The target was a TypA/BipA C-terminal domain-containing protein from rosids, possibly a single domain of it, and the binder was a nanobody.

Target sequence: MIDSHEIGFQVAFEDGSSTSYAIASSQERGQMFIGPGTEVYKGQIVGIHQRPGDLSLNVCKKKAATNVRSNKEQTVVLDTPLDYSLDDCIEYIQEDELVEVTPSSIRMCKNPKFAAAKKSR

Starting nanobody: QVQLAETGGGLVQPGGARTLSCAASESILSIFITGWYRQAPGKPRELVAEITNGGSTTYGDSLKGRFTISRDNAANTVNLQMNNLAPEDTALYYCNARIIRRRLLDDYWGQGTQVTVSS

The two are predicted to dock like this:
Amino acid sequence: MIDSHEIGFQVAFEDGSSTSYAIASSQERGQMFIGPGTEVYKGQIVGIHQRPGDLSLNVCKKKAATNVRSNKEQTVVLDTPLDYSLDDCIEYIQEDELVEVTPSSIRMCKNPKFAAAKKSR
Amino acid sequence: QVQLAETGGGLVQPGGARTLSCAASESILSIFITGWYRQAPGKPRELVAEITNGGSTTYGDSLKGRFTISRDNAANTVNLQMNNLAPEDTALYYCNARIIRRRLLDDYWGQGTQVTVSS
């Protein structure tokens, strides 16, 4: 028996270092490719979005210091980030996405220049 | 198409142990996530354990460390070792495989194997 569902990616809203606070919220939306303390850049694909369409979110967001109703949410277990190979990336991405390969890393991102996909395709 | 075949179910006494095995028609190393779920009568299906292609494991909260998922690359199976079984563990156990391709998440399910813990 097979069930197929459309999914998307979680995409970093801004440059920065990911936080445990943000990752705890983000992992509710789908499996993450990064853990806390990971340097990211705007447009980087940082996880799976379990619903159709990409979700732009701030994985660098820090906990608000003055929010009294949120002070009890400190013991969330973070999921292990999902590993991927270059072959996996090729299977994951669409025409408007890129795979960046360096000697030390493999990352996926939205192609800002392929924002032309908004213009014609 | 991935086909999954579960074996190892049956009747077991409380406190006993049992190993379930899931044979896959494709290499389990090429499958994104392989796992075990269970469904007891009148209850929703719940995660028991899952293992990624990279070997990372996740367990359902209610299992209290009694269950272990592992894979056997030579046999191309994903196995669930269940220890200290209780009547609450009586359920139909399903093997699951998930594959991501170009914005689709495909979930493949086996037919399930029944585990019954009789008091």

The site combined the target's N-terminal strand (I2 to E6), a hydrophobic patch (I7, F9, I48, Y92), the loop around L82 and acidic residues including E91 and E97. The nanobody's CDR3 paired with the strand through backbone hydrogen bonds, while CDR1 and CDR2 met the loop. Numbering is sequential along each chain, not by an antibody scheme.

All structures and binding effects were computed rather than measured. Each step made replacements in the template, the best design up to that point.

## Step 1: CDR2 and CDR3

N53Y with D106L was predicted to bind worse. Binder N53 had only grazed target D83 and D88, while D106 had made a hydrogen bond to target S4 that a leucine side chain cannot form. No reliable pose emerged to show which replacement mattered.

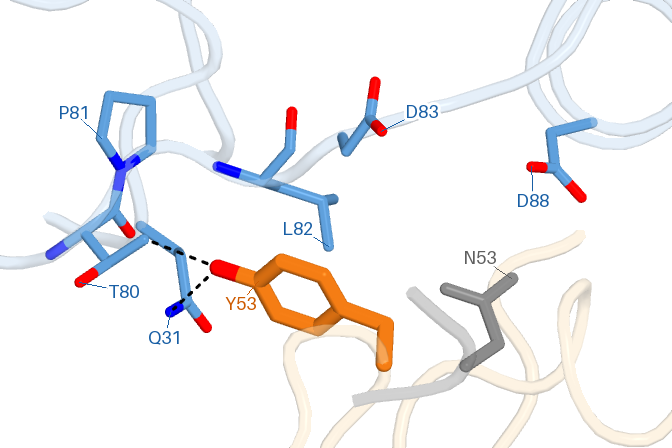
N53Y near target D83 and D88, with the old side chain gray, the new one orange and target residues blue. Dashes in these pictures mark polar contacts in a single prediction; the text counts only contacts that most of the models share.

## Step 2: Along CDR3

With I100L, L104I and D106Y, the modelled interface improved greatly. Binder L100 still lay against target I7 and Y92, and I104 settled onto target H5 and E6, which leucine had only brushed. Y106 exchanged a hydrogen bond for packing on target I2 and S4, and binder R102 and R103 gained backbone hydrogen bonds to target Y92. A closer fit along the strand probably helped, though no single replacement could be credited. All three entered the template.

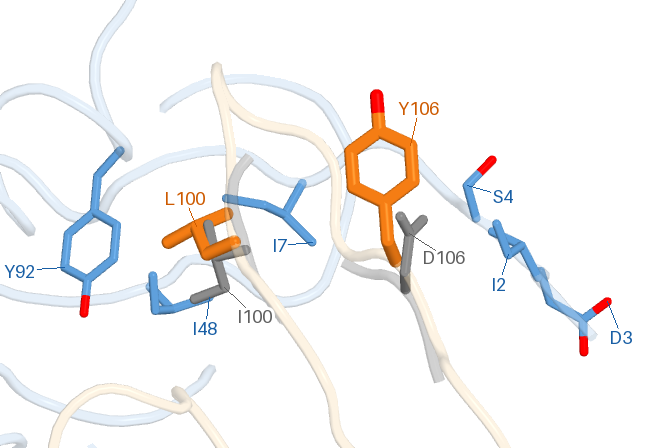
I100L and D106Y with target I2, S4, I7, I48 and Y92.

## Step 3: Basic side chains

G54K, L100R and R103K together came out far behind in the prediction, without a dependable pose. Binder G54 had skimmed the target's L82 loop, and R103 had formed salt bridges with target D54 and E97. Putting a charge where L100 had met target I7 and Y92 was one plausible cost.

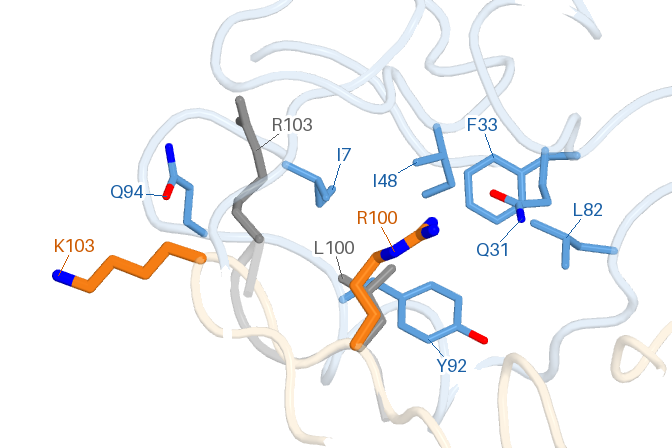
R103K and L100R overlaid on the template's pose, near target I7, I48, Y92 and Q94.

## Step 4: Positions 53, 102 and 106

The combination N53Y, R102L and Y106H was computed to be strongly unfavorable. In the template, N53 had hydrogen-bonded to the backbone of target D83, R102 had paired with target E95, and Y106 had covered target I2 and S4. The variant could not be placed with confidence, leaving the cause open.

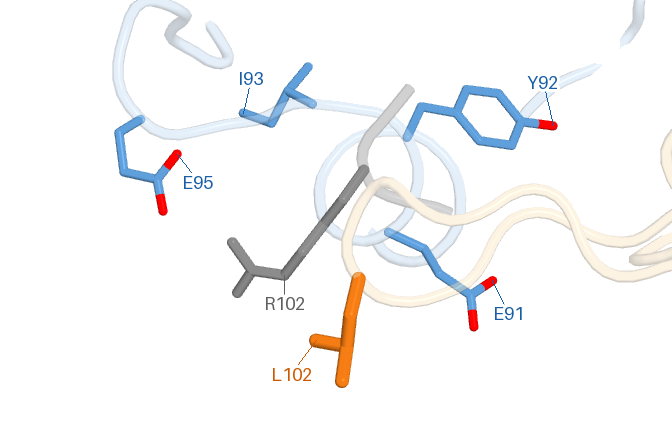
R102L overlaid on the template's pose, beside target E91, Y92 and E95.

## Step 5: Two tyrosines

F32Y and L100Y were predicted to be very harmful as a pair. Binder F32 had rested on target I48, L82 and Y92, sharing that patch with L100. No trustworthy pose resulted, perhaps because the greasy surface could not accommodate extra bulk and two hydroxyls.

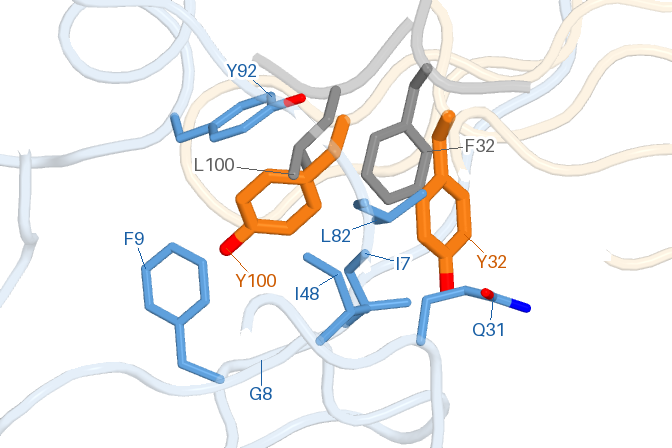
L100Y and F32Y among target I7, F9, I48, L82 and Y92.

## Step 6: Positions 100 and 104

After L100I and I104Y, the modelled interface deteriorated sharply. Both new side chains still packed, I100 on target I7, I48 and Y92, and Y104 on target H5 and E6. However, binder R102 lost its backbone bond to target Y92, and R103 its contact with target F9, suggesting that CDR3 had shifted.

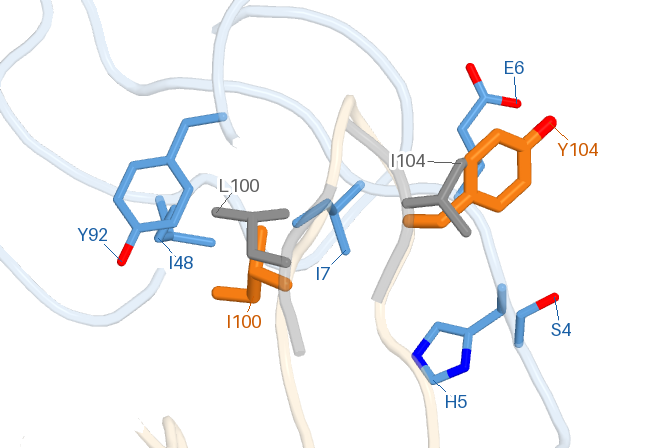
L100I and I104Y with target H5, E6, I7, I48 and Y92.

## Step 7: The strand-pairing segment

A variant carrying L105W, Y106D and D107N was predicted to bind much worse, and its position was uncertain. Binder L105 and D107 had made backbone bonds to target H5 and D3, with Y106 on target I2 and S4. A bulky indole, or the loss of the tyrosine ring, may have disturbed this pairing.

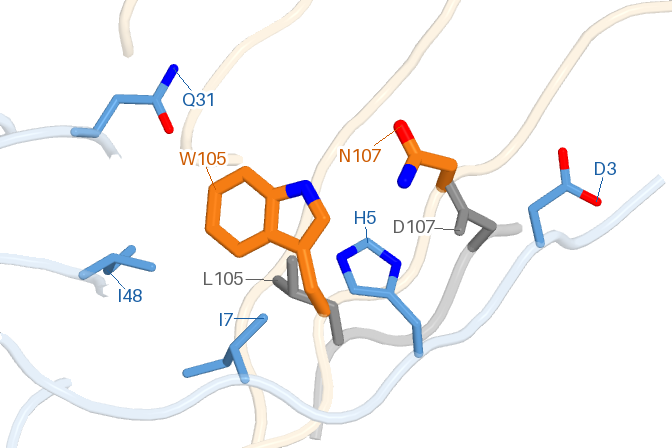
L105W and D107N near target D3, H5 and I7.

## Step 8: CDR1 and CDR3

S30Y, I104N and D107H came out well behind in the prediction. Binder residue 30 stayed at the fringe of target D88, and H107 kept the backbone bond to target D3 while adding packing. Polar N104 lost isoleucine's close fit on target H5 and E6, a possible contributor, and binder R103 lost its backbone bond to target Y92.

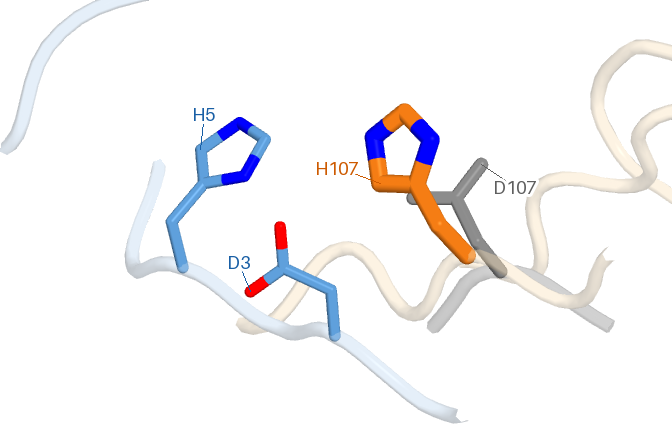
D107H beside target D3 and H5.

## Step 9: Glutamine at 105

On its own, L105Q was computed to be unfavorable. Glutamine kept the backbone bond and packing with target H5 but gave up target I7. Binder contacts with target T80, D83 and Y92 also fell away, apparently with no new bond to compensate.

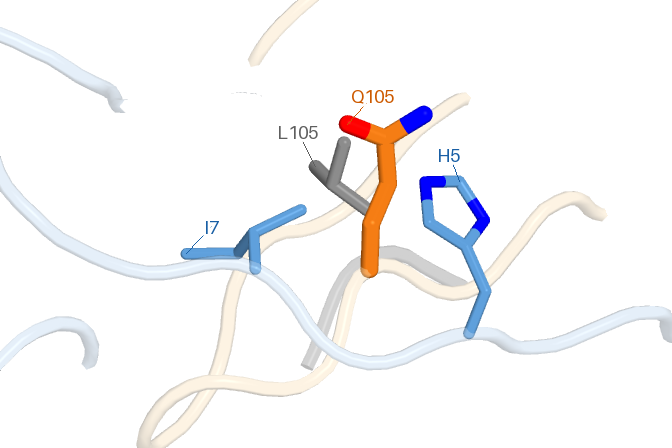
L105Q with target H5 and I7.

## Step 10: All three CDRs

F32Y, N53I and L100R were jointly predicted to be severely harmful, and gave no credible pose. Binder N53 had bonded to the backbone of target D83, which isoleucine's side chain cannot do. As in steps 3 and 5, polar groups directed toward target Y92 and its hydrophobic neighbors may have been costly.

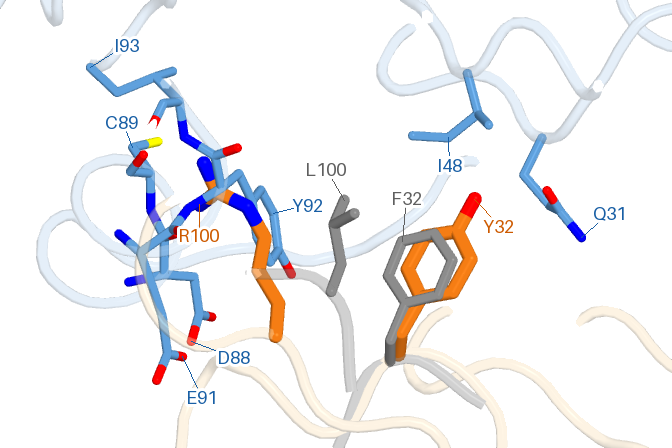
F32Y and L100R overlaid on the template's pose, near target Q31, I48 and Y92.

## Step 11: Small side chains

The modelled interface deteriorated with T52A, G54P and I104V. Binder P54 gained packing on target T80 and D83, but neighboring N53 lost its hold on D83. The shorter A52 and V104 hardly reached target L82 and H5, respectively, so the losses seemed to outweigh the gain.

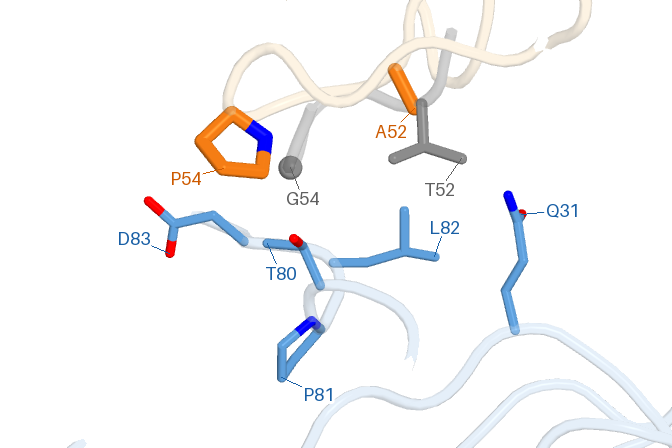
G54P and T52A against target T80, P81, L82 and D83.

## Step 12: The arginines at 101 and 102

R101K with R102D was predicted to bind far worse. The binder arginines had formed salt bridges with target E91 and E95, respectively. No clear pose was found, but repulsion between the new aspartate and these acids was a reasonable inference.

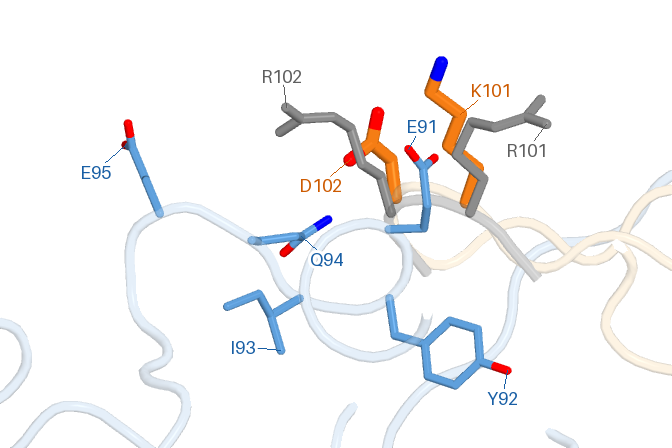
R102D and R101K near target E91, Y92 and E95.

## Step 13: The arginines at 98 and 103

R98K and R103H came out ahead in the prediction, and both joined the template. Binder residue 98 had no consistent target contact before or after. H103 gave up salt bridges to target D54 and E97 but kept its backbone bonds, packed on E97, and added hydrogen bonds to E97 and the backbone of target I7. Mostly neutral histidine may also have relieved repulsion from target K110, although its effect was not isolated.

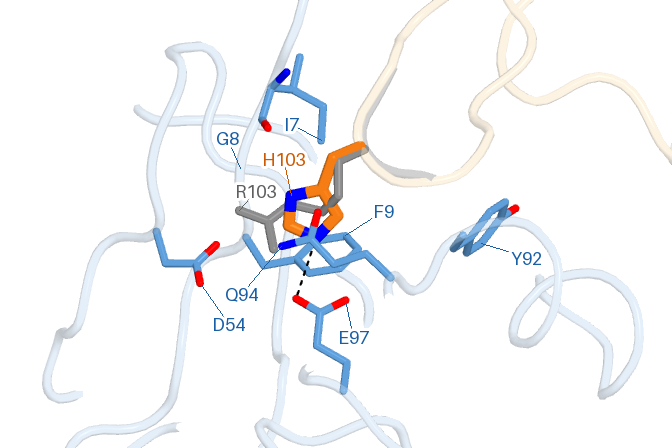
R103H among target I7, F9, D54, Q94 and E97.

## Step 14: Lysine at 100

L100K alone was computed to be highly unfavorable. Leucine had packed on target I7 and Y92, whereas the lysine variant had no convincing placement. This single replacement supported the inference that the patch tolerated charge poorly.

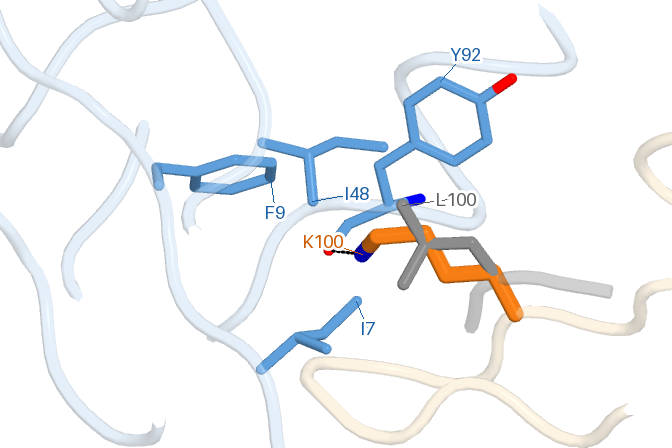
L100K with target I7, F9, I48 and Y92.

## Step 15: Glutamine at 105 again

L105Q was predicted to be helpful this time and was carried into the template. Glutamine again kept target H5 and left I7, but now hydrogen-bonded to target Q50. Nearby, binder L100 traded target I7 for I48, and F32 traded target Y92 for Q31. The new bond may have paid for the lost hydrophobic contact. Only R98K and R103H distinguished this background from step 9, so the effect appeared to depend on them.

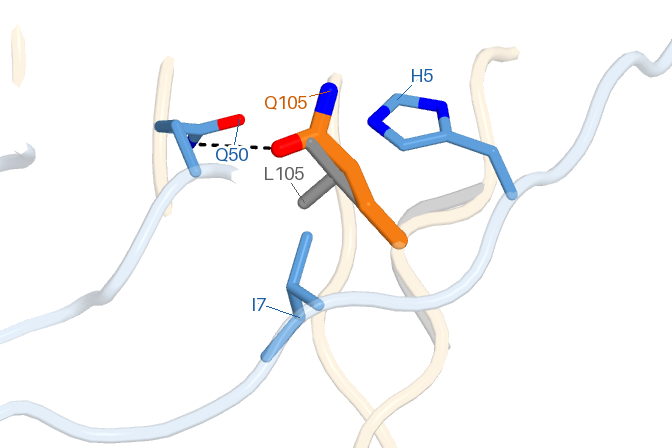
L105Q with target H5, I7 and Q50.

## Step 16: Positions 52 and 102

T52N and R102G fell far behind in the prediction. Binder N52 stayed on target L82 and added hydrogen bonds to target Q31 and T80, and G102 retained the backbone bonds to target E91 and Y92. Binder I104 and Q105 lost contacts with target H5 and Q50, respectively. Glycine may have loosened CDR3, but the contacts did not explain so large a drop.

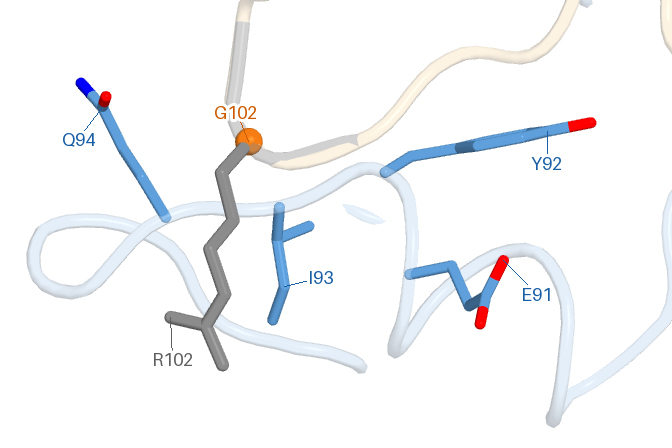
R102G beside target E91, Y92, I93 and Q94.

## Step 17: Phenylalanine at 100

The L100F variant was predicted to bind worse. The ring kept leucine's contacts with target I48 and Y92 and added I7 and F9. Crowding was possible, but the contacts themselves offered no explanation.

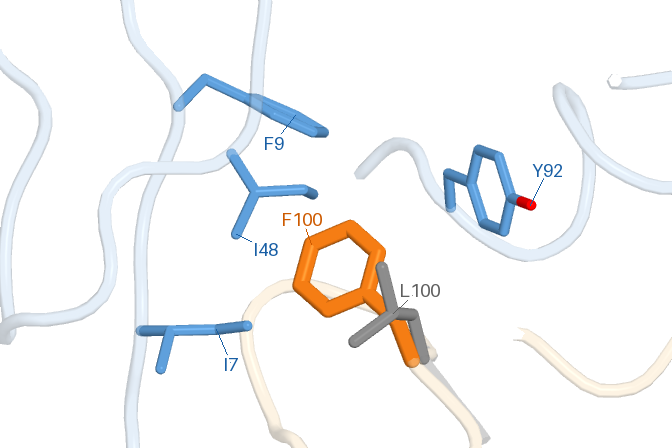
L100F among target I7, F9, I48 and Y92.

## The resulting design

The best design was the template from step 15, carrying R98K, I100L, R103H, L104I, L105Q and D106Y. It was predicted to bind far better than the start, with a confidently modelled interface.

Final nanobody: QVQLAETGGGLVQPGGARTLSCAASESILSIFITGWYRQAPGKPRELVAEITNGGSTTYGDSLKGRFTISRDNAANTVNLQMNNLAPEDTALYYCNAKILRRHIQYDYWGQGTQVTVSS

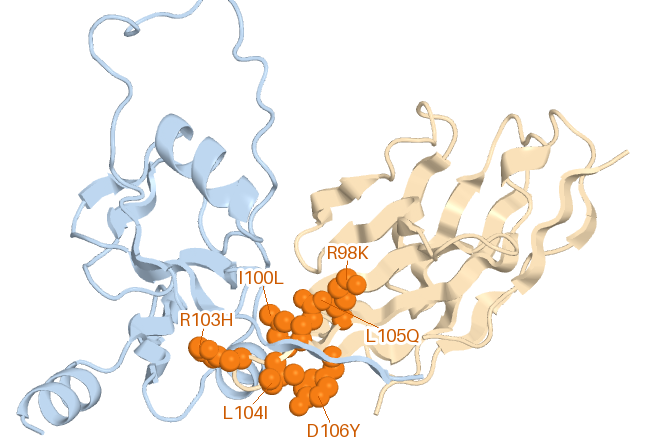
The final complex, with the target pale blue, the binder pale orange and side chains that differ from the start as orange spheres.

The predictions favored a binder whose residues 103, 105, 107 and 109 paired backbone to backbone with target I7, H5, D3 and M1. Along that strand, the preferred designs packed isoleucine at 104 and tyrosine at 106. At the hydrophobic patch they favored leucine at binder position 100 over phenylalanine and especially lysine, with F32 retained alongside.

Toward the target's acidic residues, the favored binder kept R101 and R102 but carried histidine at 103, introduced together with K98. Glutamine at 105 was favored only in that background, where it reached target Q50. Binder T52 and N53 held target L82 and D83. The predictions argued against charge at binder position 100 and, less certainly because the replacements came in groups, against tyrosine at 32, a smaller or polar residue at 104, and removing N53 or R102.